Target, a methylated-DNA-[protein]-cysteine S-methyltransferase from the Terrabacteria group: MPAAPDFAARVYAVVARVPPGRVTTYGRVARAIGDPRGARMVGWALASVVPGSDIPCHRVVNRVGLLSGGWHFGHPDVMRDLLVGEDVPFADEYRVDLDACVWDPWEDDDSAEGPPRDAGVVLDAM

Starting minibinder, 78 residues: SKEELIRLIERYLKGDISDKELKRLMFLFGEYMGRYMFDPEEEDESEDDINIEGLRSLMRSGNMRRFMRNMYEELKRQ

Modelled complex:
């Protein structure tokens, strides 16, 4: 009997949506798939991704912005170089500036339309 | 130990692994990999807090099975 999408498949579906130039965290992915205590298991699912896959594992960092999955790429410099090439801002040698680049899985995946942006706006800033 | 990790991976690959052994495997795997590639990042992790349904789901995935087979072969080579 086929089961519901497995944990790893749900992880990959969320991570595949992280845009270049942005990052997310293991905890945000875990919350997005409905398992808020699953951040460690998210990391293990990403470690199992085949090299050369189009899943952007390099765009997932820990909750303080450290490139904790960098050894999956053979050397943490590889992960860092991928992010630098996408213009991800860094706060330290191996720590991204999360406040500047964090992507929340809910930003782009709202199947329902959000509230109108112009509710109550009367100024023409152009 | 490395020998215990190898045995647990083998039981996992054969489909002959209990829930307790599966939790032990993931715990040992996390400790082993944390030295090389992967730092556990979360706050107050506990085996009691492991979502066993989520763990079973993760471990059924084809990617995880392939990854564990590759790790098994690498550990045997050492």
């Amino acid at each position: 009997m086929p089961a519901a999408p497995d944990f790893a498949a749900r992880v990959y579906a969320v991570v595949a949506r992280v845009p270049p130039g942005r990052v997310t965290t293991y905890g945000r992915v875990a919350r997005a798939i409905g398992d808020p205590r699953g951040a460690r298991m998210v990391g293990w699912a990403l470690a199992s991704v085949v090299p050369g896959s189009d899943i952007p594992c390099h765009r997932v960092v820990n909750r303080v912005g450290l490139l904790s999955g960098g050894w999956h790429f053979g050397h943490p410099d590889v992960m860092r170089d991928l992010l630098v090439g996408e213009d991800v801002p860094f706060a330290d040698e191996y720590r991204v500036d999360l406040d500047a680049c964090v992507w929340d899985p809910w930003e782009d995946d709202d199947s329902a339309e959000g509230p109108p942006r112009d509710a109550g706006v009367v100024l023409d800033a152009m | 130990s490395k020998e215990e990790l190898i045995r647990l991976i083998e039981r996992y690959l054969k489909g002959d692994i209990s829930d307790k052994e599966l939790k032990r495997l993931m715990f040992l795997f996390g400790e082993y990999m944390g030295r090389y590639m992967f730092d556990p990042e979360e706050e107050d992790e506990s085996e009691d807090d492991i979502n066993i349904e989520g763990l079973r789901s993760l471990m059924r995935s084809g990617n995880m099975r392939r990854f564990m087979r590759n790790m098994y072969e690498e550990l045997k080579r050492q």

The site centered on a target helix bearing Arg40, Met41, Trp44 and Ser48. Binder helix 2 rested Met26 and Phe29 on target Trp44, helix 3 set Leu55 and Leu58 against target Met41, and helix 4 added Asn63, Met64 and Phe67. In the binder's long loop, Glu45 and Asp49 paired with target Arg40 and Arg37, respectively. All structures and outcomes here were computed predictions, and none was measured at the bench.

The variant p.Tyr36Gly/p.Met37Glu/p.Asn51Asp was level by the score with the starting design, which remained the parent sequence. The binder shifted, losing the packing of Met37 on target Trp71 and the hydrogen bond from Asn51 to target Asp35. Neither contact appeared essential.

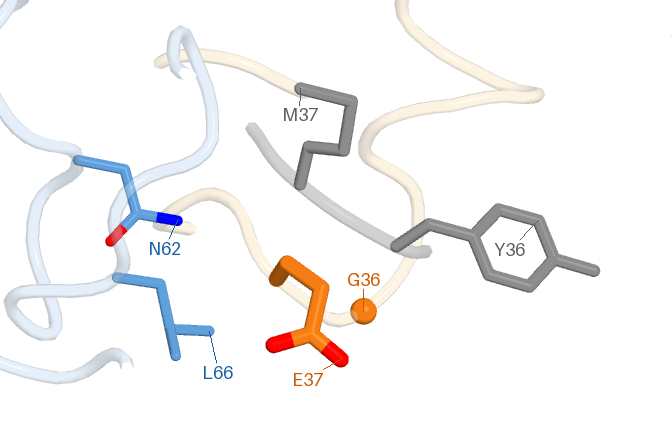
Changes p.Met37Glu/p.Tyr36Gly with target Asn62 and Leu66, the parent overlaid on the new pose; old side chains are gray, new ones orange and target residues blue. In every panel, a dashed line is a polar contact in that particular model; the text counts only contacts that most of the models share.

Predicted affinity decreased sharply with p.Phe29Lys/p.Tyr36Trp/p.Leu58Phe/p.Asn63Trp. The model could not place this binder reliably. In the parent sequence, Phe29 had lain on target Trp44, and Leu58 on target Phe7, Met41 and Ala45. Added charge or bulk at these nonpolar contacts may have hurt, but no single change could be blamed.

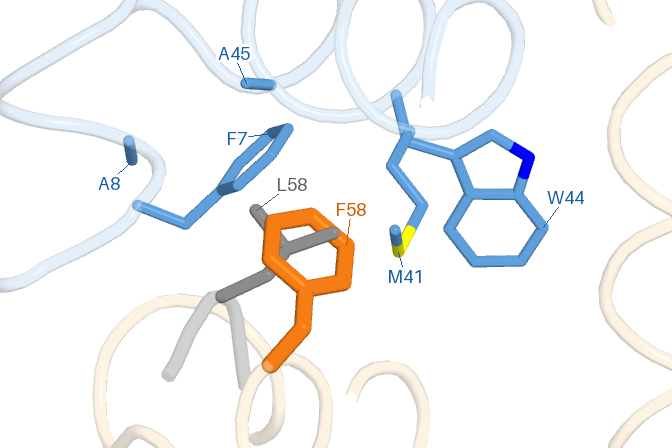
The p.Leu58Phe change among target Phe7, Ala8, Met41, Trp44 and Ala45.

The combination p.Met37Phe/p.Asn51Gly/p.Ser61Asn was predicted to be tolerated, without gain, and was not kept. Binder Phe37 only grazed target Ser68 and Gly69, and Gly51 gave up the bond to target Asp35. New packing of binder Ile50 on target Met41 may have offset the losses.

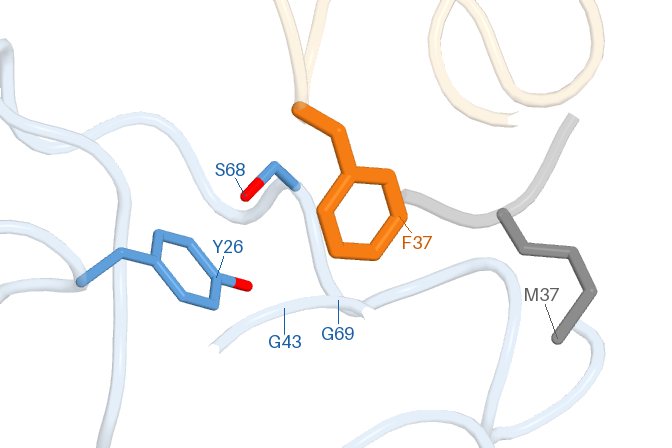
The p.Met37Phe change with target Tyr26, Gly43, Ser68 and Gly69, the parent overlaid on the new pose.

With p.Glu45Arg/p.Ser61Phe, the design was less likely to bind, by the model. Its placement became uncertain. Binder Glu45 had formed a salt bridge with target Arg40, so repulsion between arginines was a plausible cause, although the new binder Phe61 could also have contributed.

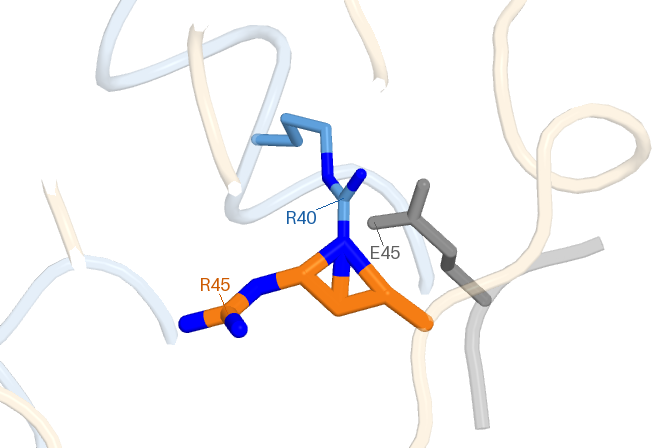
The p.Glu45Arg change beside target Arg40.

The variant p.Met37Lys/p.Leu58Phe was a poorer predicted binder. No dependable pose emerged. Binder position 37 had already accepted glutamate and phenylalanine, which cast suspicion on the larger ring at 58, though a lysine near this arginine-rich site might also have been unfavorable.

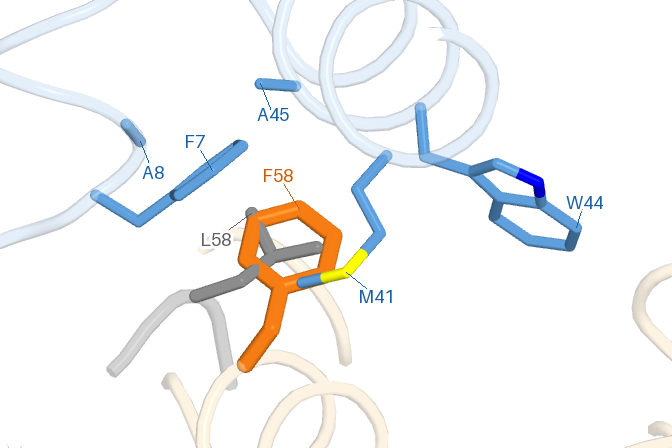
The p.Leu58Phe change with target Phe7, Ala8, Met41, Trp44 and Ala45.

Predicted affinity held about steady with p.Glu42Ile/p.Met64Val, and the parent sequence stayed. Binder residue 42 moved from target Ala39 to Arg63, while the shorter Val64 met target Ser48 instead of Trp44. These exchanges seemed roughly even, despite lost hydrogen bonds to target Asp35 and Phe7.

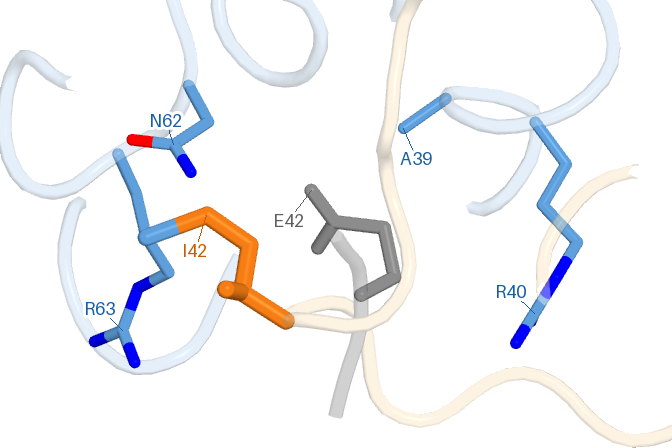
The p.Glu42Ile change with target Ala39, Arg40, Asn62 and Arg63.

The set p.Gly54Phe/p.Ser57Trp/p.Arg60Phe was inferior by the score. The model settled on no convincing complex. Binder Gly54 had sat close to target Phe7 and Met41, and Ser57 had hydrogen-bonded to the backbone of that Phe7. Large aromatic groups may have crowded helix 3 away from this surface.

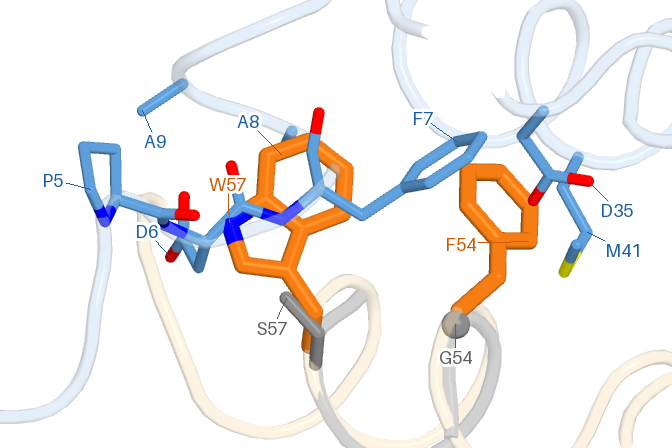
Changes p.Ser57Trp/p.Gly54Phe, overlaid on the parent's pose, near target Asp6, Phe7, Asp35 and Met41.

The pair p.Tyr36Trp/p.Arg66Met made little difference by the score and was set aside. Binder Trp36 only brushed the target, much as tyrosine had, and Met66 made no lasting contact. The binder loop gained contacts with target Arg37 and Ala39, while others with target Asp35 and Phe7 disappeared.

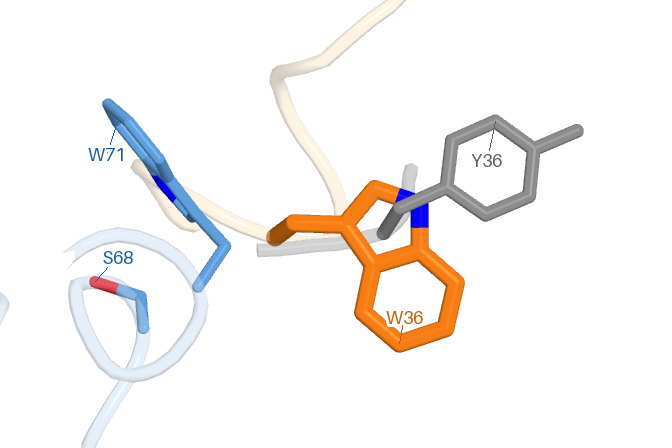
The p.Tyr36Trp change with target Ser68 and Trp71, the parent overlaid on the new pose.

The variant p.Tyr36His/p.Glu45Asp was about as likely to bind as the parent sequence, by the model, and did not replace it. Binder His36 stayed clear of the target. The shorter Asp45 kept the salt bridge to target Arg40 but stopped packing against it, at no evident cost.

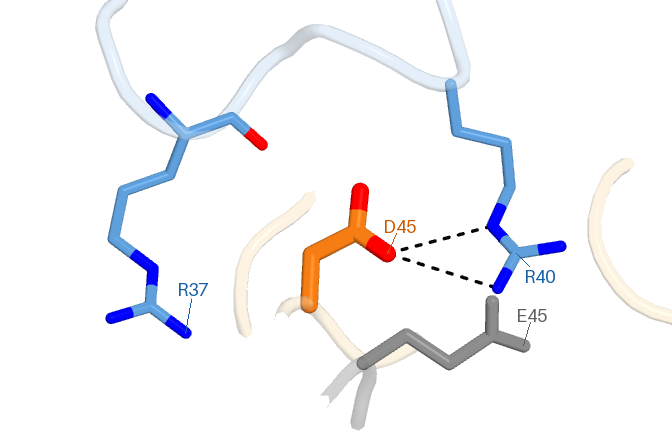
The p.Glu45Asp change with target Arg37 and Arg40.

Predicted affinity increased greatly with p.Arg35Gly/p.Gly54Asn, which became the parent sequence. Where glycine had offered little, binder Asn54 packed against target Phe7 and Met41 and took over from binder Asn51 in hydrogen-bonding to target Asp35. Binder Met68 also reached target Trp44. The compact amide seemed the likelier source of the gain, since binder residue 35 had no steady contact before or after, but an effect of Gly35 on the loop could not be excluded.

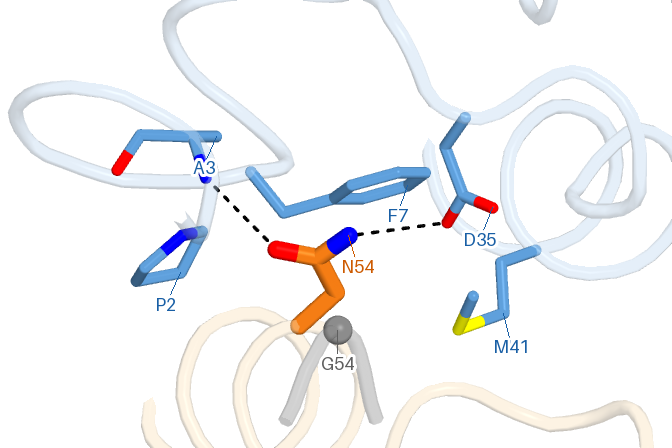
The p.Gly54Asn change with target Pro2, Ala3, Phe7, Asp35 and Met41.

The set p.Gly30Asp/p.Pro40Gly/p.Glu41Ser was superior by the score and was carried forward. Binder Gly30 had only skimmed target Trp44. Asp30 lay against both target Arg40 and Trp44, forming a salt bridge with the first and a hydrogen bond with the second. A carboxylate suited this pairing of a positive charge and an indole NH, and probably helped. The accompanying binder Gly40 and Ser41 touched the target lightly, and Glu41's contacts with target Arg31 and Arg63 were lost.

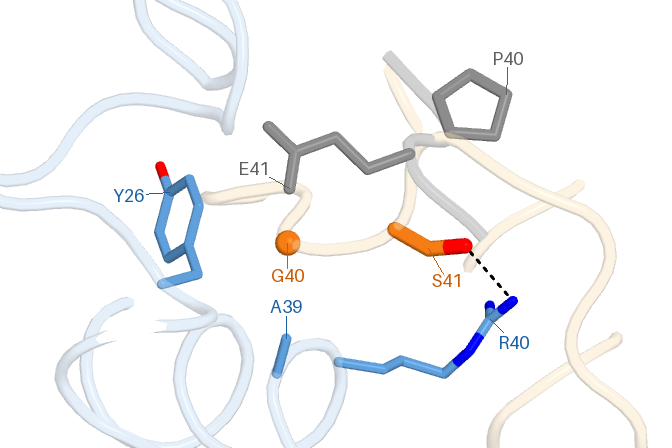
Changes p.Glu41Ser/p.Pro40Gly with target Tyr26, Ala39 and Arg40, the parent overlaid on the new pose.

The combination p.Glu43Trp/p.Asn54Lys/p.Leu58Phe was predicted to be severely damaging. Each new side chain found partners, including a salt bridge from binder Lys54 to target Asp35. However, the pose moved, the hydrogen bond that Asn54 had by then made to target Arg10 vanished, and binder Leu55 left target Met41. The extra bulk may have gained local contacts at the expense of the overall fit.

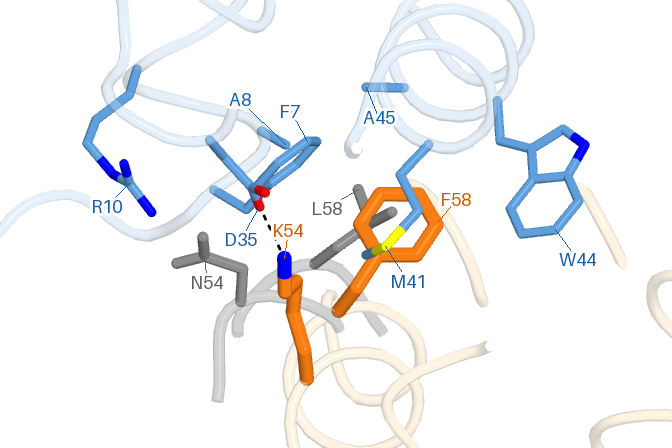
Changes p.Leu58Phe/p.Asn54Lys with target Phe7, Arg10, Asp35, Met41, Trp44 and Ala45.

The variant p.Glu42Asn/p.Asn54Asp was a far poorer predicted binder. Although binder Asn42 hydrogen-bonded to target Arg63 and Asp54 paired with target Arg10, the new carboxylate also sat near the like charge of target Asp35. Binder Ser57 and Leu58 lost their hold on target Phe7. A neutral amide at 54 apparently served both oppositely charged neighbors better than either charge could.

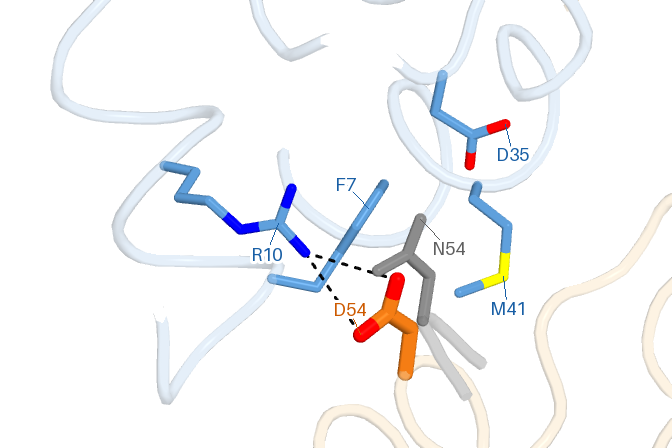
The p.Asn54Asp change among target Phe7, Arg10, Asp35 and Met41.

With p.Phe38Leu/p.Asp39Ser/p.Leu55Gln/p.Ser57Asn, the design was much less likely to bind, by the model. Binder Phe38 had nestled among target Tyr26, Gly43, Leu46, Ala47 and His72, whereas Leu38 merely grazed target Ala39 and Arg40. Binder Gln55 largely lost target Met41, while Asn57 kept the bond to the target Phe7 backbone. Reduced hydrophobic packing was the most plausible explanation.

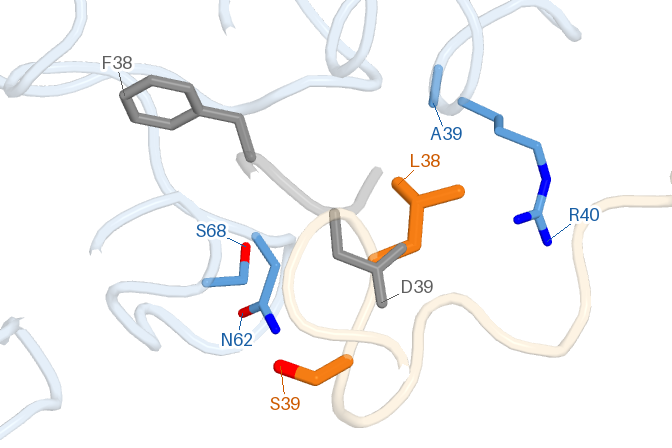
Changes p.Phe38Leu/p.Asp39Ser with target Ala39, Arg40, Asn62 and Ser68, the parent overlaid on the new pose.

The set p.Asp30Asn/p.Glu43Leu/p.Leu58Glu was far inferior by the score. No trustworthy pose was available to explain why. Judging from the parent sequence, binder Asn30 would have forfeited the salt bridge to target Arg40, and Glu58 would have pressed a charge against nonpolar target Phe7, Met41 and Ala45.

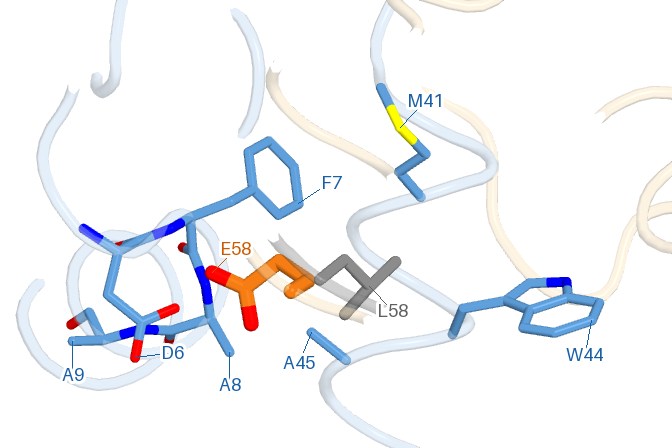
The p.Leu58Glu change, overlaid on the parent's pose, near target Phe7, Met41, Trp44 and Ala45.

The combination p.Met26Phe/p.Phe29Leu/p.Met37Glu/p.Glu45Leu was predicted to be advantageous and became the parent sequence. Binder Phe26 covered target Arg40, Met41 and Trp44, as methionine had, and Leu29 stayed on that tryptophan. Binder Glu37 traded packing on target Trp44 and Ala47 for a backbone hydrogen bond with target Ser68, and Leu45 lay against target Arg40 in place of the salt bridge. Binder Gly35 and Glu43 gained backbone hydrogen bonds to the same arginine, and Met33 met target Trp44 as Met59 and Met68 withdrew. The gain may have reflected a better collective fit around target Arg40 and Trp44.

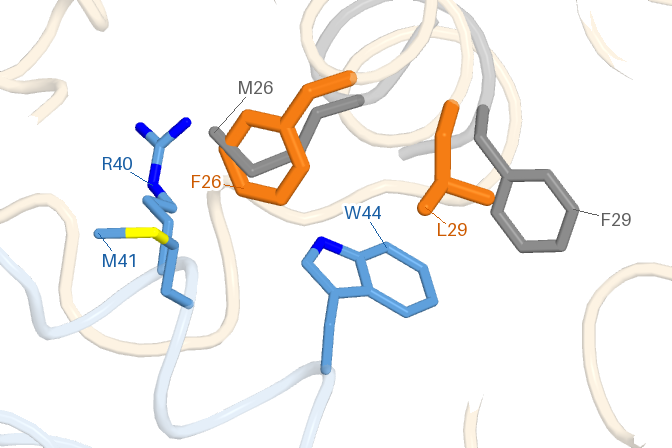
Changes p.Met26Phe/p.Phe29Leu with target Arg40, Met41 and Trp44.

Predicted affinity was essentially unchanged by p.Asp44Pro/p.Asn51Asp/p.Gly62Lys, which was not kept. Binder positions 44 and 62 had no stable target contact in either form, and Asp51, like the asparagine before it, only brushed target Asp35 and Met41.

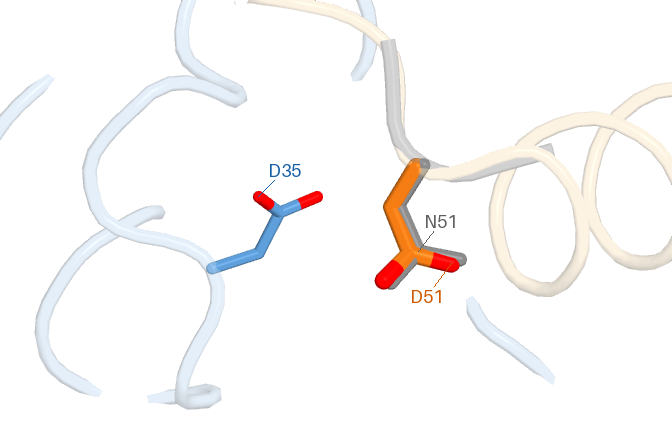
The p.Asn51Asp change beside target Asp35.

The best design overall carried p.Met26Phe/p.Phe29Leu/p.Gly30Asp/p.Arg35Gly/p.Met37Glu/p.Pro40Gly/p.Glu41Ser/p.Glu45Leu/p.Gly54Asn. It was a far better predicted binder than the start, with a confidently modelled interface.

Its sequence: SKEELIRLIERYLKGDISDKELKRLFFLLDEYMGGYEFDGSEEDLSEDDINIENLRSLMRSGNMRRFMRNMYEELKRQ

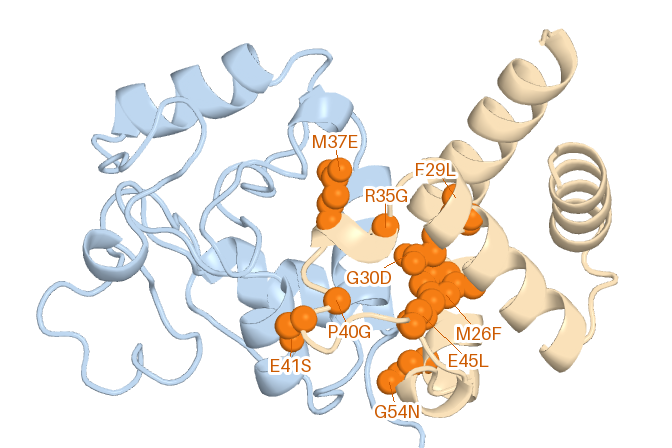
The whole final complex, with the target pale blue, the binder pale orange and side chains that differ from the start as orange spheres.

The predictions favored a binder that covered target Met41, Trp44 and their neighbors with nonpolar side chains: Phe26, Leu29 and Met33 from helix 2, aromatic Phe38 from the loop, Leu55 and Leu58 from helix 3, and Met64 and Phe67 from helix 4. They also favored compact polar groups matched to their partners, with an acid at binder position 30 for target Arg40 and Trp44, and a neutral amide at 54 between target Arg10 and Asp35. Binder Asp49 retained its salt bridge to target Arg37, and the small Ser57 its bond to the target Phe7 backbone. Binder positions 36 and 51 were permissive, and 45 accepted an acid or leucine.

The predictions disfavored binders with charge or a large ring at 54, phenylalanine or glutamate at 58, positive charge at 29, 37 or 45, or loss of the acid at 30, the ring at 38 or the leucine at 55. Because every variant combined several changes, each of these preferences remained an inference.